# Side-chain swaps in an antibody Fv against a DUF2442 protein

The target is a DUF2442 domain-containing protein from Desulfuromonadia, and the sequence used may be a single domain of it.

Target: MQQVDVLPDYRLFVRFLDGLEGYVNMKSFLFSDQVGVFVDLRDPDRFTQAALVYGAVTWPGDLDLAPDAMYDQIKAVGEWNLD

Starting Fv: VH: QVKLVESGGGVVQPGRSLRLSCEASGFTFSEYGMHWVRQAPGKGLEWVAVIYPKPSLKYYADSVKGRFTISRDNSKNTVFMQMDSLRAEDTAVYYCHRNSWSENKLFSYWGQGTLVTVSS VL: DIQMTQSPSTLSASVGDRVTITCRASQFISYNFAWYQQKPGKAPKLLIYKASNLESGVPSRFSGSGSETHFTLTISSLQPDDVATYYCQERDIFSLTFGQGTKVEIK

Predicted complex (target, then binder):
């Protein structure tokens, strides 16, 4: 993964090394009962710390998103909707 | 306990500059976004700017874009606002504010404010 | 950008009255809705977060309700200590937005 940018409404823009790009929509997941260890990302101060660590979108505390699942969803439909 | 102390307010003429400071204590400053909120005399609250823990992430109200610059120095637990090209409508009490969530609870902290008066 | 409109702008009531303040948002608000109380010369004080959760130390006569674009703050029995200006607030990643305020007075 080459780029991650934070957007309004708990969204990310991502671009992969091969040029594939799309959106990750996290709001539904973050405010669901299934949020689990990601609950602190409800705080914009934490969510905005998204970064690339070893090619994966990562937050402090080693919270990350699976890059293969992200790639597959973006390739198929242009976005990954976490729910 | 969490404490925010603003300073740097004063009386200045239109077109001049001021630099506000807010010194923070009682929390790990580098982990939190910091806001400036202002209130003109007899008026409501107006959000002005935010700077995030990733300090390249800064956002401004349209009314101040291009004139005000928010910054932070984590080694001094301090957030700043450089206010250039001041106008009469910038006259207000300026509050330093932390607005943060933990475990589904909102933690809202305010300083006591610093007065900026822009007057001929 | 979200606009927040409070109603009424000024409210005058007697001690013991039930008081209701409304806030309407121009867009849907999920979880990031709060109510603040401000007395003259003081910083705002958080009353209600997540639309309906009472902040610790706030009297139980205060309550909040609503979702999406319509929110209310209720004081079940107005007390002299409740004379203040009340603000609704929402937060997005890139901004905070306040309502214009509601001044509550005792007649």
């Amino acid at each position: 993964m080459q780029q991650v940018d934070v957007l309004p409404d708990y969204r990310l823009f991502v671009r992969f090394l091969d040029g594939l790009e799309g959106y990750v929509n996290m709001k539904s997941f973050l405010f669901s009962d299934q949020v689990g260890v990601f609950v602190d990302l409800r705080d914009p101060d934490r969510f905005t710390q998204a970064a690339l660590v070893y090619g994966a979108v990562t937050w402090p505390g080693d919270l990350d998103l699976a890059p293969d699942a992200m790639y597959d969803q973006i390739k198929a439909v242009g976005e990954w909707n976490l729910d | 306990q969490v404490k925010l102390v603003e300073s740097g307010g004063g009386v200045v003429q239109p077109g001049r500059s001021l630099r506000l400071s807010c010194e923070a204590s009682g929390f790990t400053f580098s982990e939190y976004g910091m806001h400036w909120v202002r209130q003109a005399p007899g008026k409501g609250l107006e959000w002005v700017a935010v700077i995030y823990p990733k300090p390249s992430l800064k956002y401004y109200a349209d009314s101040v874009k291009g004139r005000f610059t928010i910054s932070r120095d984590n080694s001094k637990n301090t957030v700043f606002m450089q206010m250039d090209s001041l106008r009469a409508e910038d006259t207000a009490v300026y509050y330093c504010h932390r607005n943060s969530w933990s475990e589904n609870k909102l933690f809202s902290y305010w300083g006591q404010g610093t007065l900026v008066t822009v007057s001929s | 950008d979200i606009q927040m409109t409070q109603s009424p702008s000024t409210l005058s009531a007697s001690v013991g009255d039930r008081v209701t303040i409304t806030c309407r948002a121009s867009q849907f608000i999920s979880y990031n809705f709060a109510w603040y109380q401000q007395k003259p010369g003081k910083a705002p004080k958080l009353l209600i977060y997540k639309a309906s959760n009472l902040e610790s130390g706030v009297p139980s006569r205060f309550s909040g309700s609503g979702s999406e674009t319509h929110f209310t703050l209720t004081i079940s029995s107005l007390q002299p200590d409740d004379v203040a200006t009340y603000y609704c607030q929402e937060r997005d990643i890139f901004s905070l937005t306040f309502g214009q305020g509601t001044k509550v007075e005792i007649k």

The site centers on the largely helical stretch from target Arg42 to Ala50, flanked by a strand carrying Leu7 and Pro8 and a helix carrying Phe31. Numbering runs sequentially along each chain, with no antibody scheme. Binder residues are labeled VH or VL, and the baseline is the best design so far. All structures and effects here come from comparing computed predictions, with nothing measured.

## Trial 1: VH G33R

VH Gly33, in CDR-H1, hydrogen-bonds through its backbone to target Asp45. With G33R, the binder is predicted to hold the target far less firmly, and the baseline stands.

The model cannot place the variant reliably. Arginine could in principle pair with aspartate, but a backbone this close to the target probably leaves no room for it.

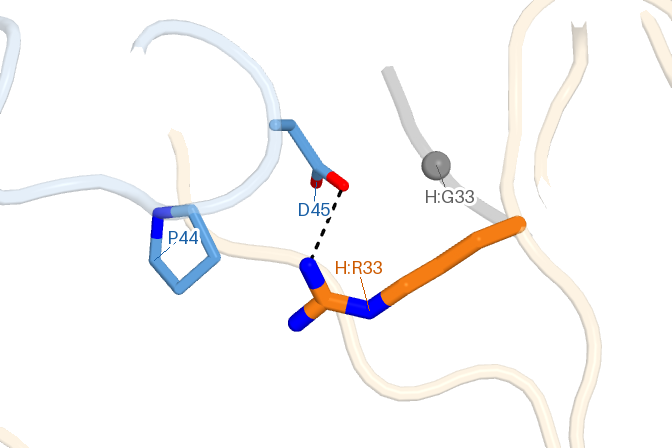
VH G33R beside target Pro44 and Asp45, with the old side chain gray, the new one orange and target residues blue. Throughout, dashed lines are the polar contacts of just the one model drawn; the description keeps to bonds found in a majority of the models.

## Trial 2: VH N104S

VH Asn104, in CDR-H3, hydrogen-bonds to target Arg42. The predicted hold after N104S is neither tighter nor looser, so the swap is dropped.

The shorter serine finds no lasting partner. VH Pro53 and Lys54 lose target Gln49 and Ala50, while VL Ser30 gains target Phe31. The bond to Arg42 appears dispensable.

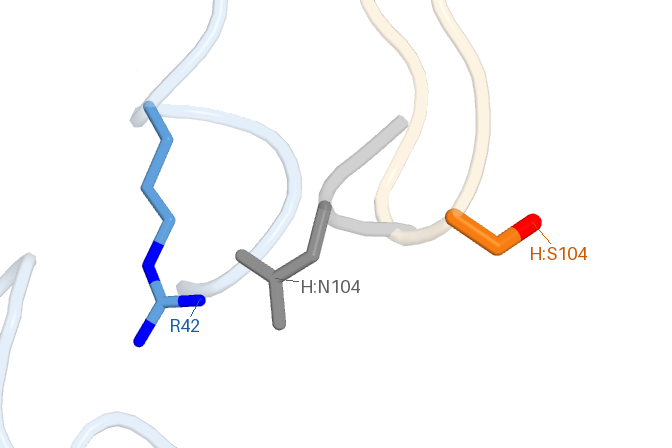
VH N104S and target Arg42.

## Trial 3: VH G33Y and VL R91K

VH Gly33 supplies the backbone bond to target Asp45. VL Arg91, in CDR-L3, forms a salt bridge with that aspartate and rests against target Pro44. Modelled binding of the double variant is much weaker than the baseline's, and neither swap is kept.

No trustworthy arrangement emerges. Crowding at VH 33 could explain this, as with arginine, so the lysine cannot be judged separately.

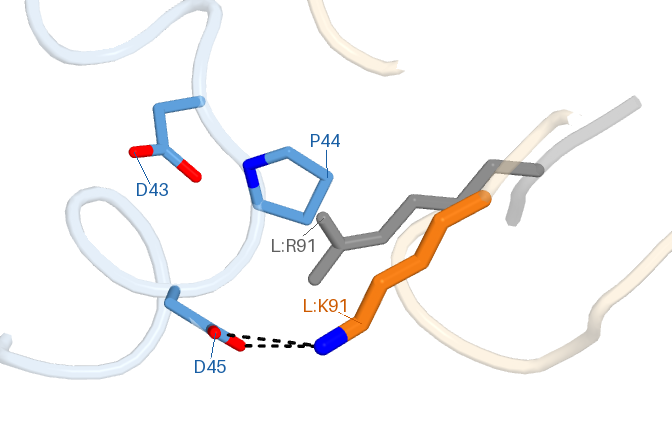
VL R91K with target Asp43, Pro44 and Asp45.

## Trial 4: VL S30D and VL F94Y

VL Ser30, in CDR-L1, only grazes target Lys27, while VL Phe94, in CDR-L3, lies against target Leu7 and Pro8. The pair is classed as neutral for predicted affinity and is set aside.

VL Asp30 leans on Lys27 without forming a salt bridge, and VL Tyr94 keeps only Pro8. Small gains and losses may cancel.

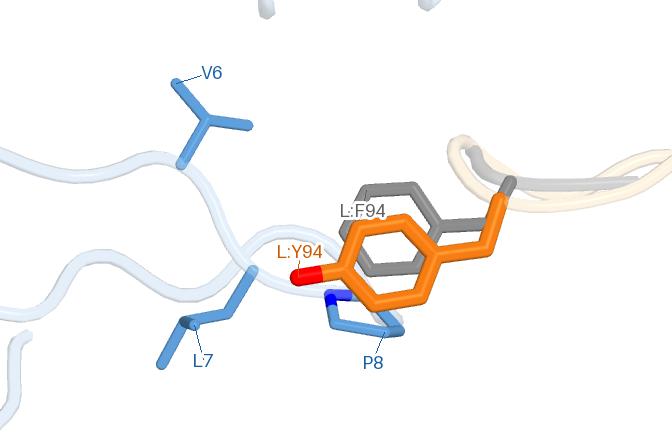
VL F94Y with target Val6, Leu7 and Pro8.

## Trial 5: VL N32L

VL Asn32, in CDR-L1, makes only glancing contact with target Tyr10. Versus the baseline, the N32L variant is predicted to be the stronger binder, and it becomes the new baseline.

Leucine settles against target Phe31 and Pro44, and VL Ser30 also reaches Phe31. A nonpolar side chain likely suits these rings better than an amide, which gives up water on burial without gaining a partner.

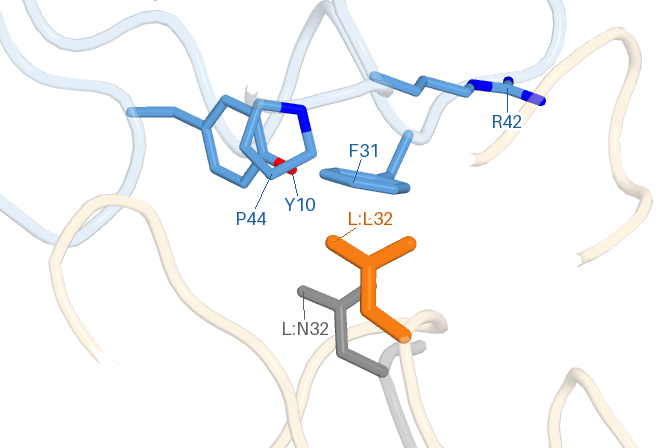
VL N32L among target Tyr10, Phe31, Arg42 and Pro44.

## Trial 6: VH G33H and VH P53T

VH Gly33 bonds to target Asp45, and VH Pro53, in CDR-H2, sits against target Gln49. With both swaps, the binder is expected to hold the target much less firmly. The baseline is unchanged.

The variant's placement is too uncertain to read contacts from. Histidine fits the pattern of bulk being unwelcome at VH 33, though the threonine's share is unknown.

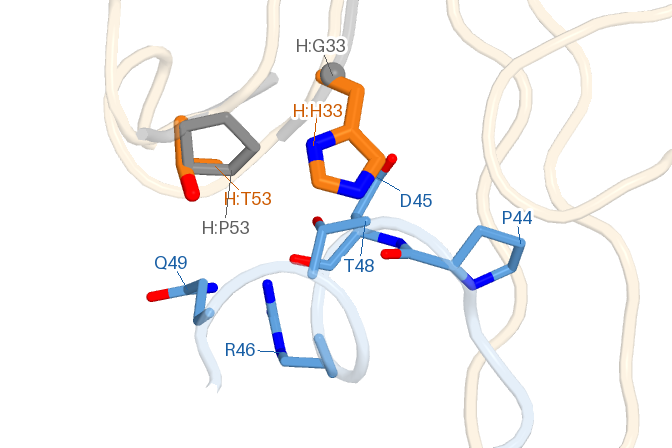
VH G33H and P53T laid onto the earlier design's pose, with target Pro44, Asp45, Arg46, Thr48 and Gln49.

## Trial 7: VH E31D and VL F94D

In the current baseline, VH Glu31 of CDR-H1 merely skims target Asp45, Arg46 and Gln49. VL Phe94 covers target Leu7 and Pro8. The computed effect is a tighter hold, and both swaps carry forward.

VH Asp31 makes a backbone hydrogen bond to Gln49, and VL Asp94 retains Pro8. Elsewhere, VH Leu57 gains target Val6, VH Tyr59 gains Pro8, and VL Asp92 forms a salt bridge with target Lys27. Removing the ring may let neighbors close in on the strand, but neither swap is tested alone.

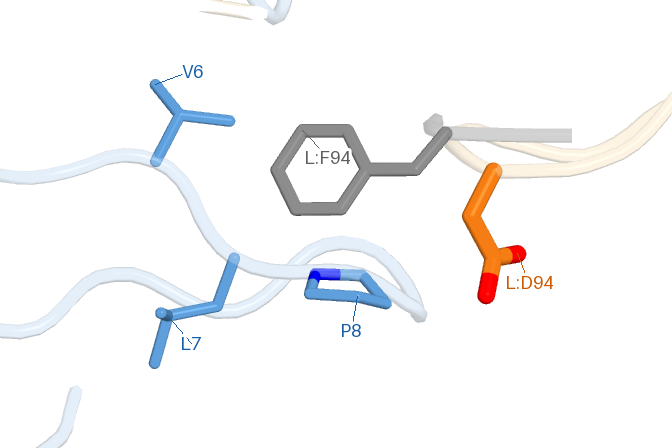
VL F94D with target Val6, Leu7 and Pro8.

## Trial 8: VH Y32F and VL L32F

VH Tyr32 brushes target Asp45, and VL Leu32 nestles against target Phe31 and Pro44. Predicted binding is on par with the baseline's, so neither swap is adopted.

VH Phe32 stays marginal, while VL Phe32 keeps leucine's partners and adds target Tyr10. However, VL Ser30 loses Phe31, and the salt bridges from VL Arg91 and Asp92 disappear. The extra nonpolar contact may offset these losses.

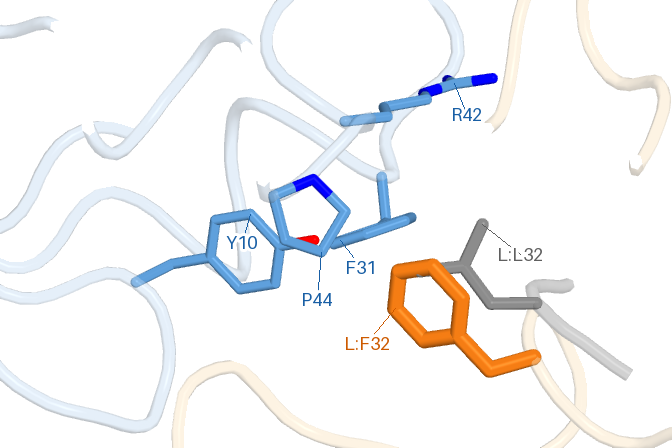
VL L32F among target Tyr10, Phe31, Arg42 and Pro44.

## Trial 9: VH Y52A and VH L57V

In CDR-H2, VH Tyr52 spans target Pro44, Asp45 and Thr48, and VH Leu57 meets target Val6 and Thr48. The pair sharply reduces predicted affinity and is discarded.

Both smaller side chains hardly reach Thr48. VH Pro53 gains Asp45, but VH Asp31, VH Tyr59 and VL Leu32 lose target Gln49, Pro8 and Phe31, respectively. Shrinking both residues probably leaves a gap that unsettles the wider interface.

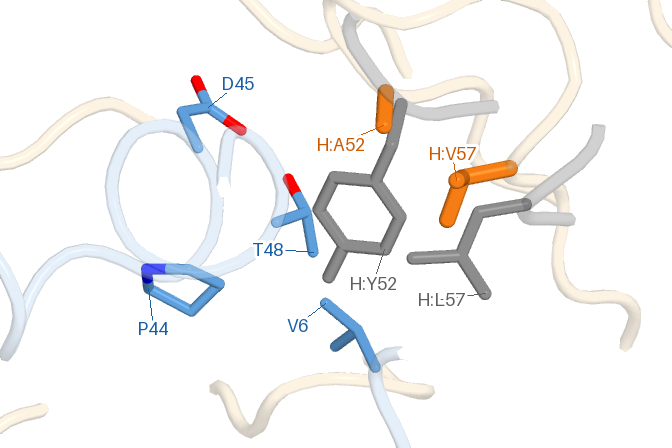
VH Y52A and L57V with target Val6, Pro44, Asp45 and Thr48.

## Trial 10: VH G33R

The arginine swap recurs on the updated baseline, where VH Gly33 still bonds to target Asp45. The variant is predicted to be by far the weaker binder and is dropped.

Again the model finds no dependable fit, suggesting that changes elsewhere have made no room here.

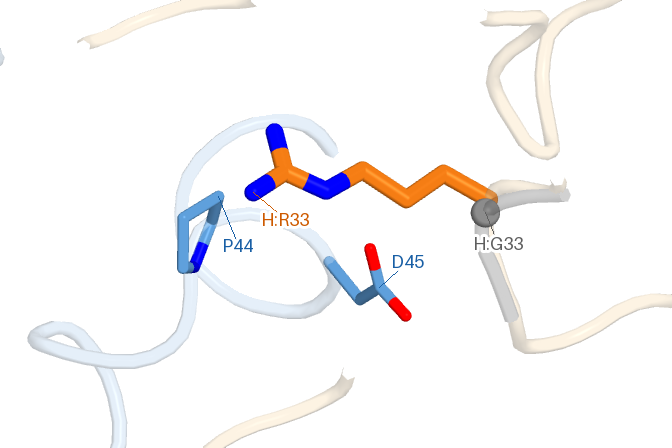
VH G33R laid onto the earlier design's pose, with target Pro44 and Asp45.

## Trial 11: VH L57I and VL Y31T

VH Leu57 contacts target Val6 and Thr48, while VL Tyr31, in CDR-L1, lies along target Phe31 and Arg42. With these swaps, the modelled binder holds the target more firmly, and both enter the baseline.

VH Ile57 keeps the same partners, VL Thr31 only skims Phe31, and VH Asp31 loses its bond to target Gln49. The contacts do not explain the gain or show which swap provides it.

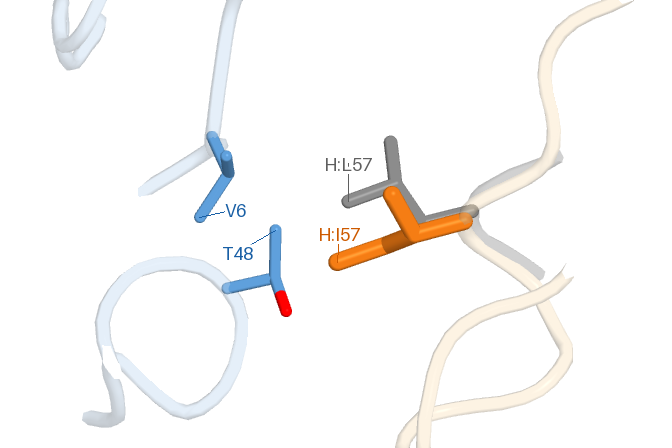
VH L57I with target Val6 and Thr48.

## Trial 12: VH Y52V and VH P53K

VH Tyr52 covers target Pro44, Asp45 and Thr48, and VH Pro53 meets target Gln49. The predicted hold becomes much looser, and the baseline stays.

VH Val52 reaches only Thr48, while VH Lys53 keeps Gln49. VH Lys54, VH Tyr59 and VL Asp92 lose target Ala50, Pro8 and Lys27, respectively. As with alanine, the missing ring is a likely cause, although replacing proline may also reshape the loop.

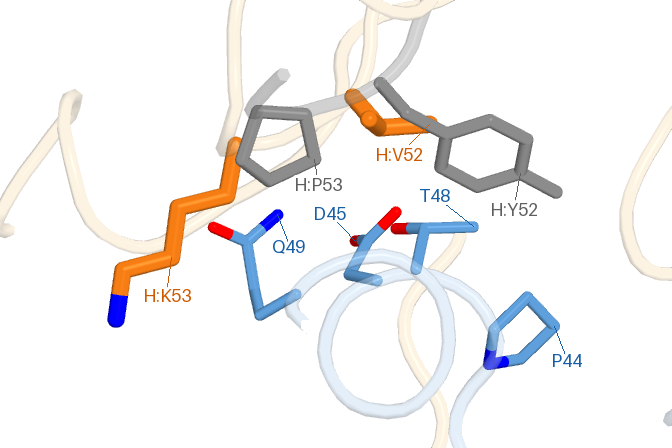
VH Y52V and P53K with target Pro44, Asp45, Thr48 and Gln49.

## Trial 13: VH W101N

VH Trp101, in CDR-H3, rests against target Asp43. Computed binding of W101N is weaker than the baseline's, so tryptophan stays.

Asparagine still touches Asp43 and adds a backbone hydrogen bond to it, but VH Asn104 loses target Arg42. The broad indole surface seems worth more than the added bond.

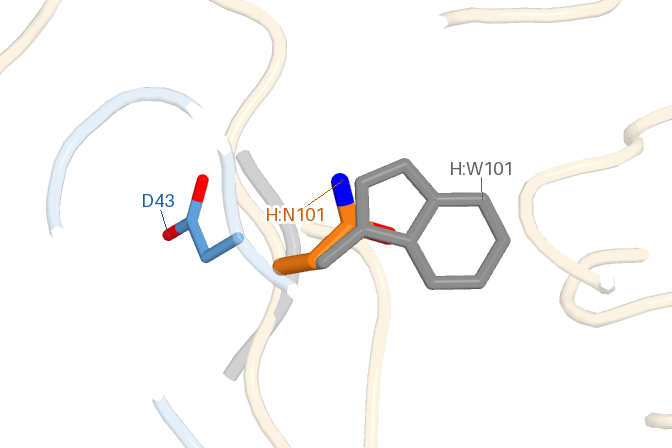
VH W101N and target Asp43.

## Trial 14: VL D92N and VL D94W

VL Asp92, in CDR-L3, pairs with target Lys27 and touches target Tyr10, though it lies near the like-charged target Asp9. VL Asp94 meets target Pro8. The swaps are classed as strongly lowering predicted affinity and are not retained.

VL Asn92 loses the salt bridge and just grazes target Pro44. VL Trp94 keeps Pro8, but VH Ile57, Tyr59 and Asn104 lose target Val6, Pro8 and Arg42, respectively. The large ring may displace its VH neighbors, compounding the loss of charge.

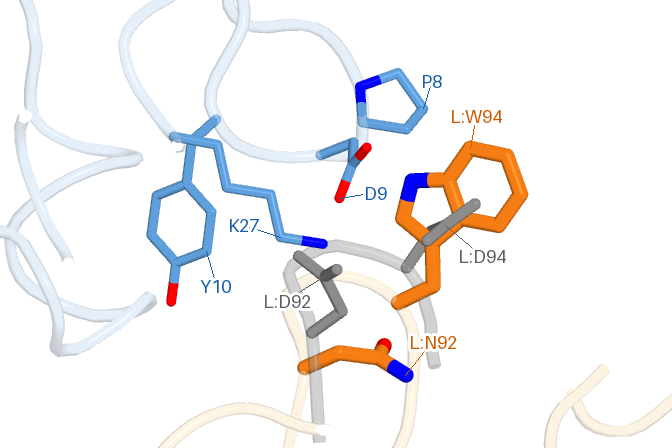
VL D92N and D94W with target Pro8, Asp9, Tyr10 and Lys27.

## Trial 15: VL R91D and VL D92N

VL Arg91 sits against target Pro44 and pairs with target Asp45, while VL Asp92 pairs with target Lys27 and touches Tyr10. This variant is expected to be a weaker binder than the baseline, which stands.

Both salt bridges vanish. VL Asp91 scarcely reaches Pro44, and VL Asn92 only brushes target Asp9 and Tyr10. Any relief of repulsion from Asp9 apparently falls short of making up the loss.

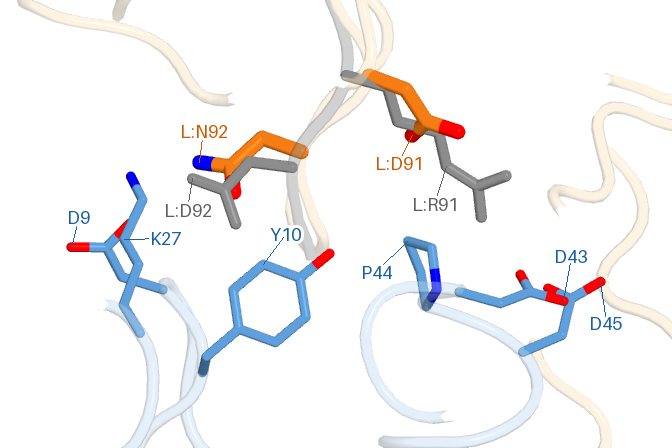
VL D92N and R91D with target Asp9, Tyr10, Lys27, Asp43, Pro44 and Asp45.

## Trial 16: VH Y59P and VL L32I

VH Tyr59, in CDR-H2, lies against target Pro8, and VL Leu32 contacts target Phe31 and Pro44. With both replaced, the predicted grip is far less firm, and the pair is dropped.

VH Pro59 has no consistent partner, and VL Ile32 keeps only Pro44. Contact with Phe31 passes from VL Ser30 to VL Thr31. Proline may distort the backbone, and isoleucine's branching may limit its reach, but their effects cannot be separated.

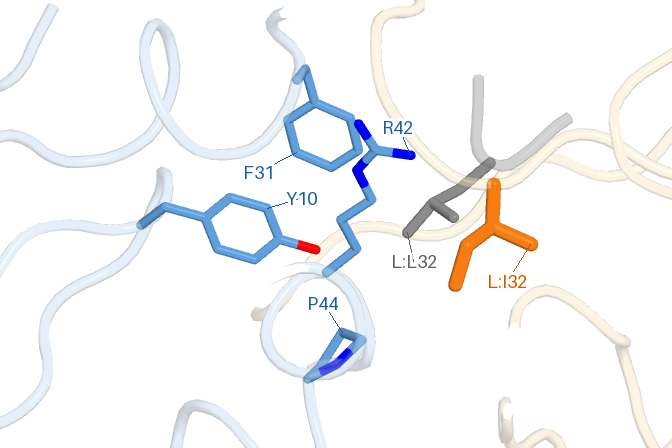
VL L32I among target Tyr10, Phe31, Arg42 and Pro44.

## Trial 17: VL L32S

Here VL Leu32, the contact to target Phe31 and Pro44, changes alone. The modelled hold is looser, and leucine remains.

Serine makes no sustained contact, and VL Ser30 loses Phe31. VL Thr31 picks up target Tyr10 and Phe31, and VH Pro53 gains target Asp45, without making up the difference. Like the original asparagine, serine seems too short and polar for this patch.

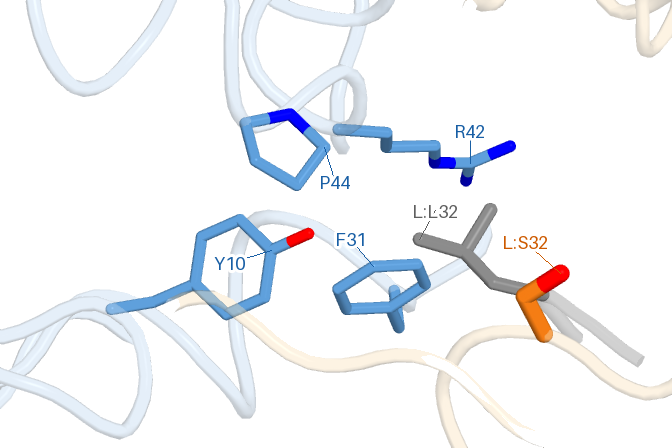
VL L32S among target Tyr10, Phe31, Arg42 and Pro44.

## Trial 18: VH P53G and VH N104D

VH Pro53 touches target Gln49, and VH Asn104 hydrogen-bonds to target Arg42. Predicted binding roughly matches the baseline's, and neither swap is kept.

VH Gly53 has no stable contact. VH Asp104 forms a salt bridge with Arg42, but the positive VL Lys50 now lies close to that arginine. These changes may cancel, or, as serine suggests, VH 104 may matter little.

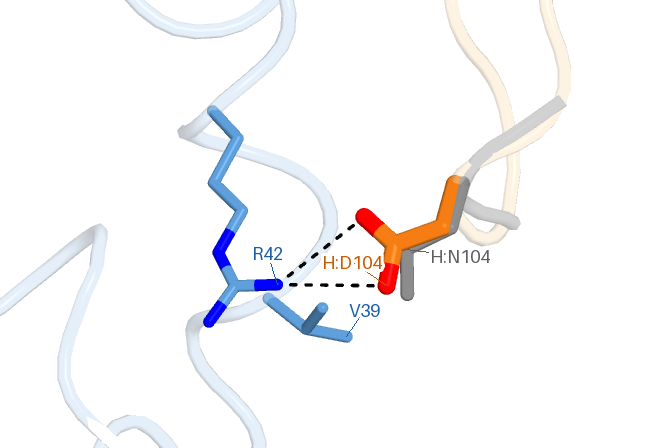
VH N104D with target Val39 and Arg42.

## The final design

The best design is the trial 11 variant, carrying VH E31D and L57I with VL Y31T, N32L and F94D. It is predicted to bind far more strongly than the starting Fv, with a confidently modelled interface.

Final Fv: VH: QVKLVESGGGVVQPGRSLRLSCEASGFTFSDYGMHWVRQAPGKGLEWVAVIYPKPSIKYYADSVKGRFTISRDNSKNTVFMQMDSLRAEDTAVYYCHRNSWSENKLFSYWGQGTLVTVSS VL: DIQMTQSPSTLSASVGDRVTITCRASQFISTLFAWYQQKPGKAPKLLIYKASNLESGVPSRFSGSGSETHFTLTISSLQPDDVATYYCQERDIDSLTFGQGTKVEIK

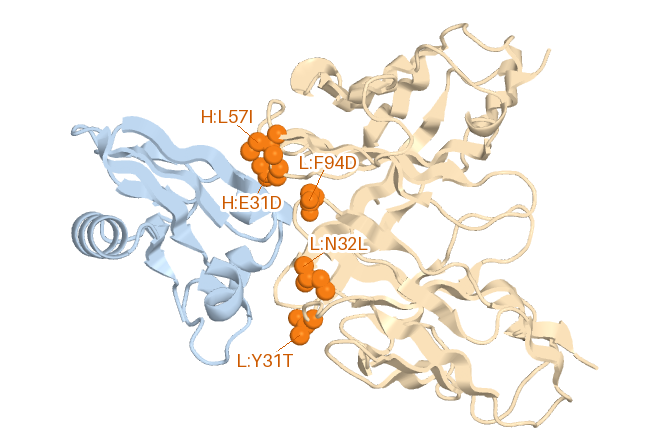
The final complex, with the target pale blue, the binder pale orange and side chains that differ from the start as orange spheres.

## What this target wants from a binder

The predictions favor close coverage of target Pro44, Asp45 and Thr48, with glycine at VH 33 and the tyrosine ring at VH 52. Target Phe31 and Pro44 call for a nonpolar side chain with enough reach at VL 32, preferably leucine, though phenylalanine seems tolerated. Tryptophan is favored at VH 101, over target Asp43. VL Ile93 spans target Pro8, Tyr10, Pro44, Phe47 and Thr48, but is never varied.

Paired swaps give more tentative support to VH Ile57 and Tyr59 against target Val6 and Pro8, with a small residue such as aspartate at VL 94. They also favor keeping VL Arg91 opposite target Asp45 and VL Asp92 opposite target Lys27. VH 104 appears permissive.

The predictions argue against bulk at VH 33, short polar residues at VL 32 and asparagine at VH 101. Variants that shrink VH 52, neutralize VL 92, or put proline at VH 59 or tryptophan at VL 94 also fare poorly, though always alongside another swap.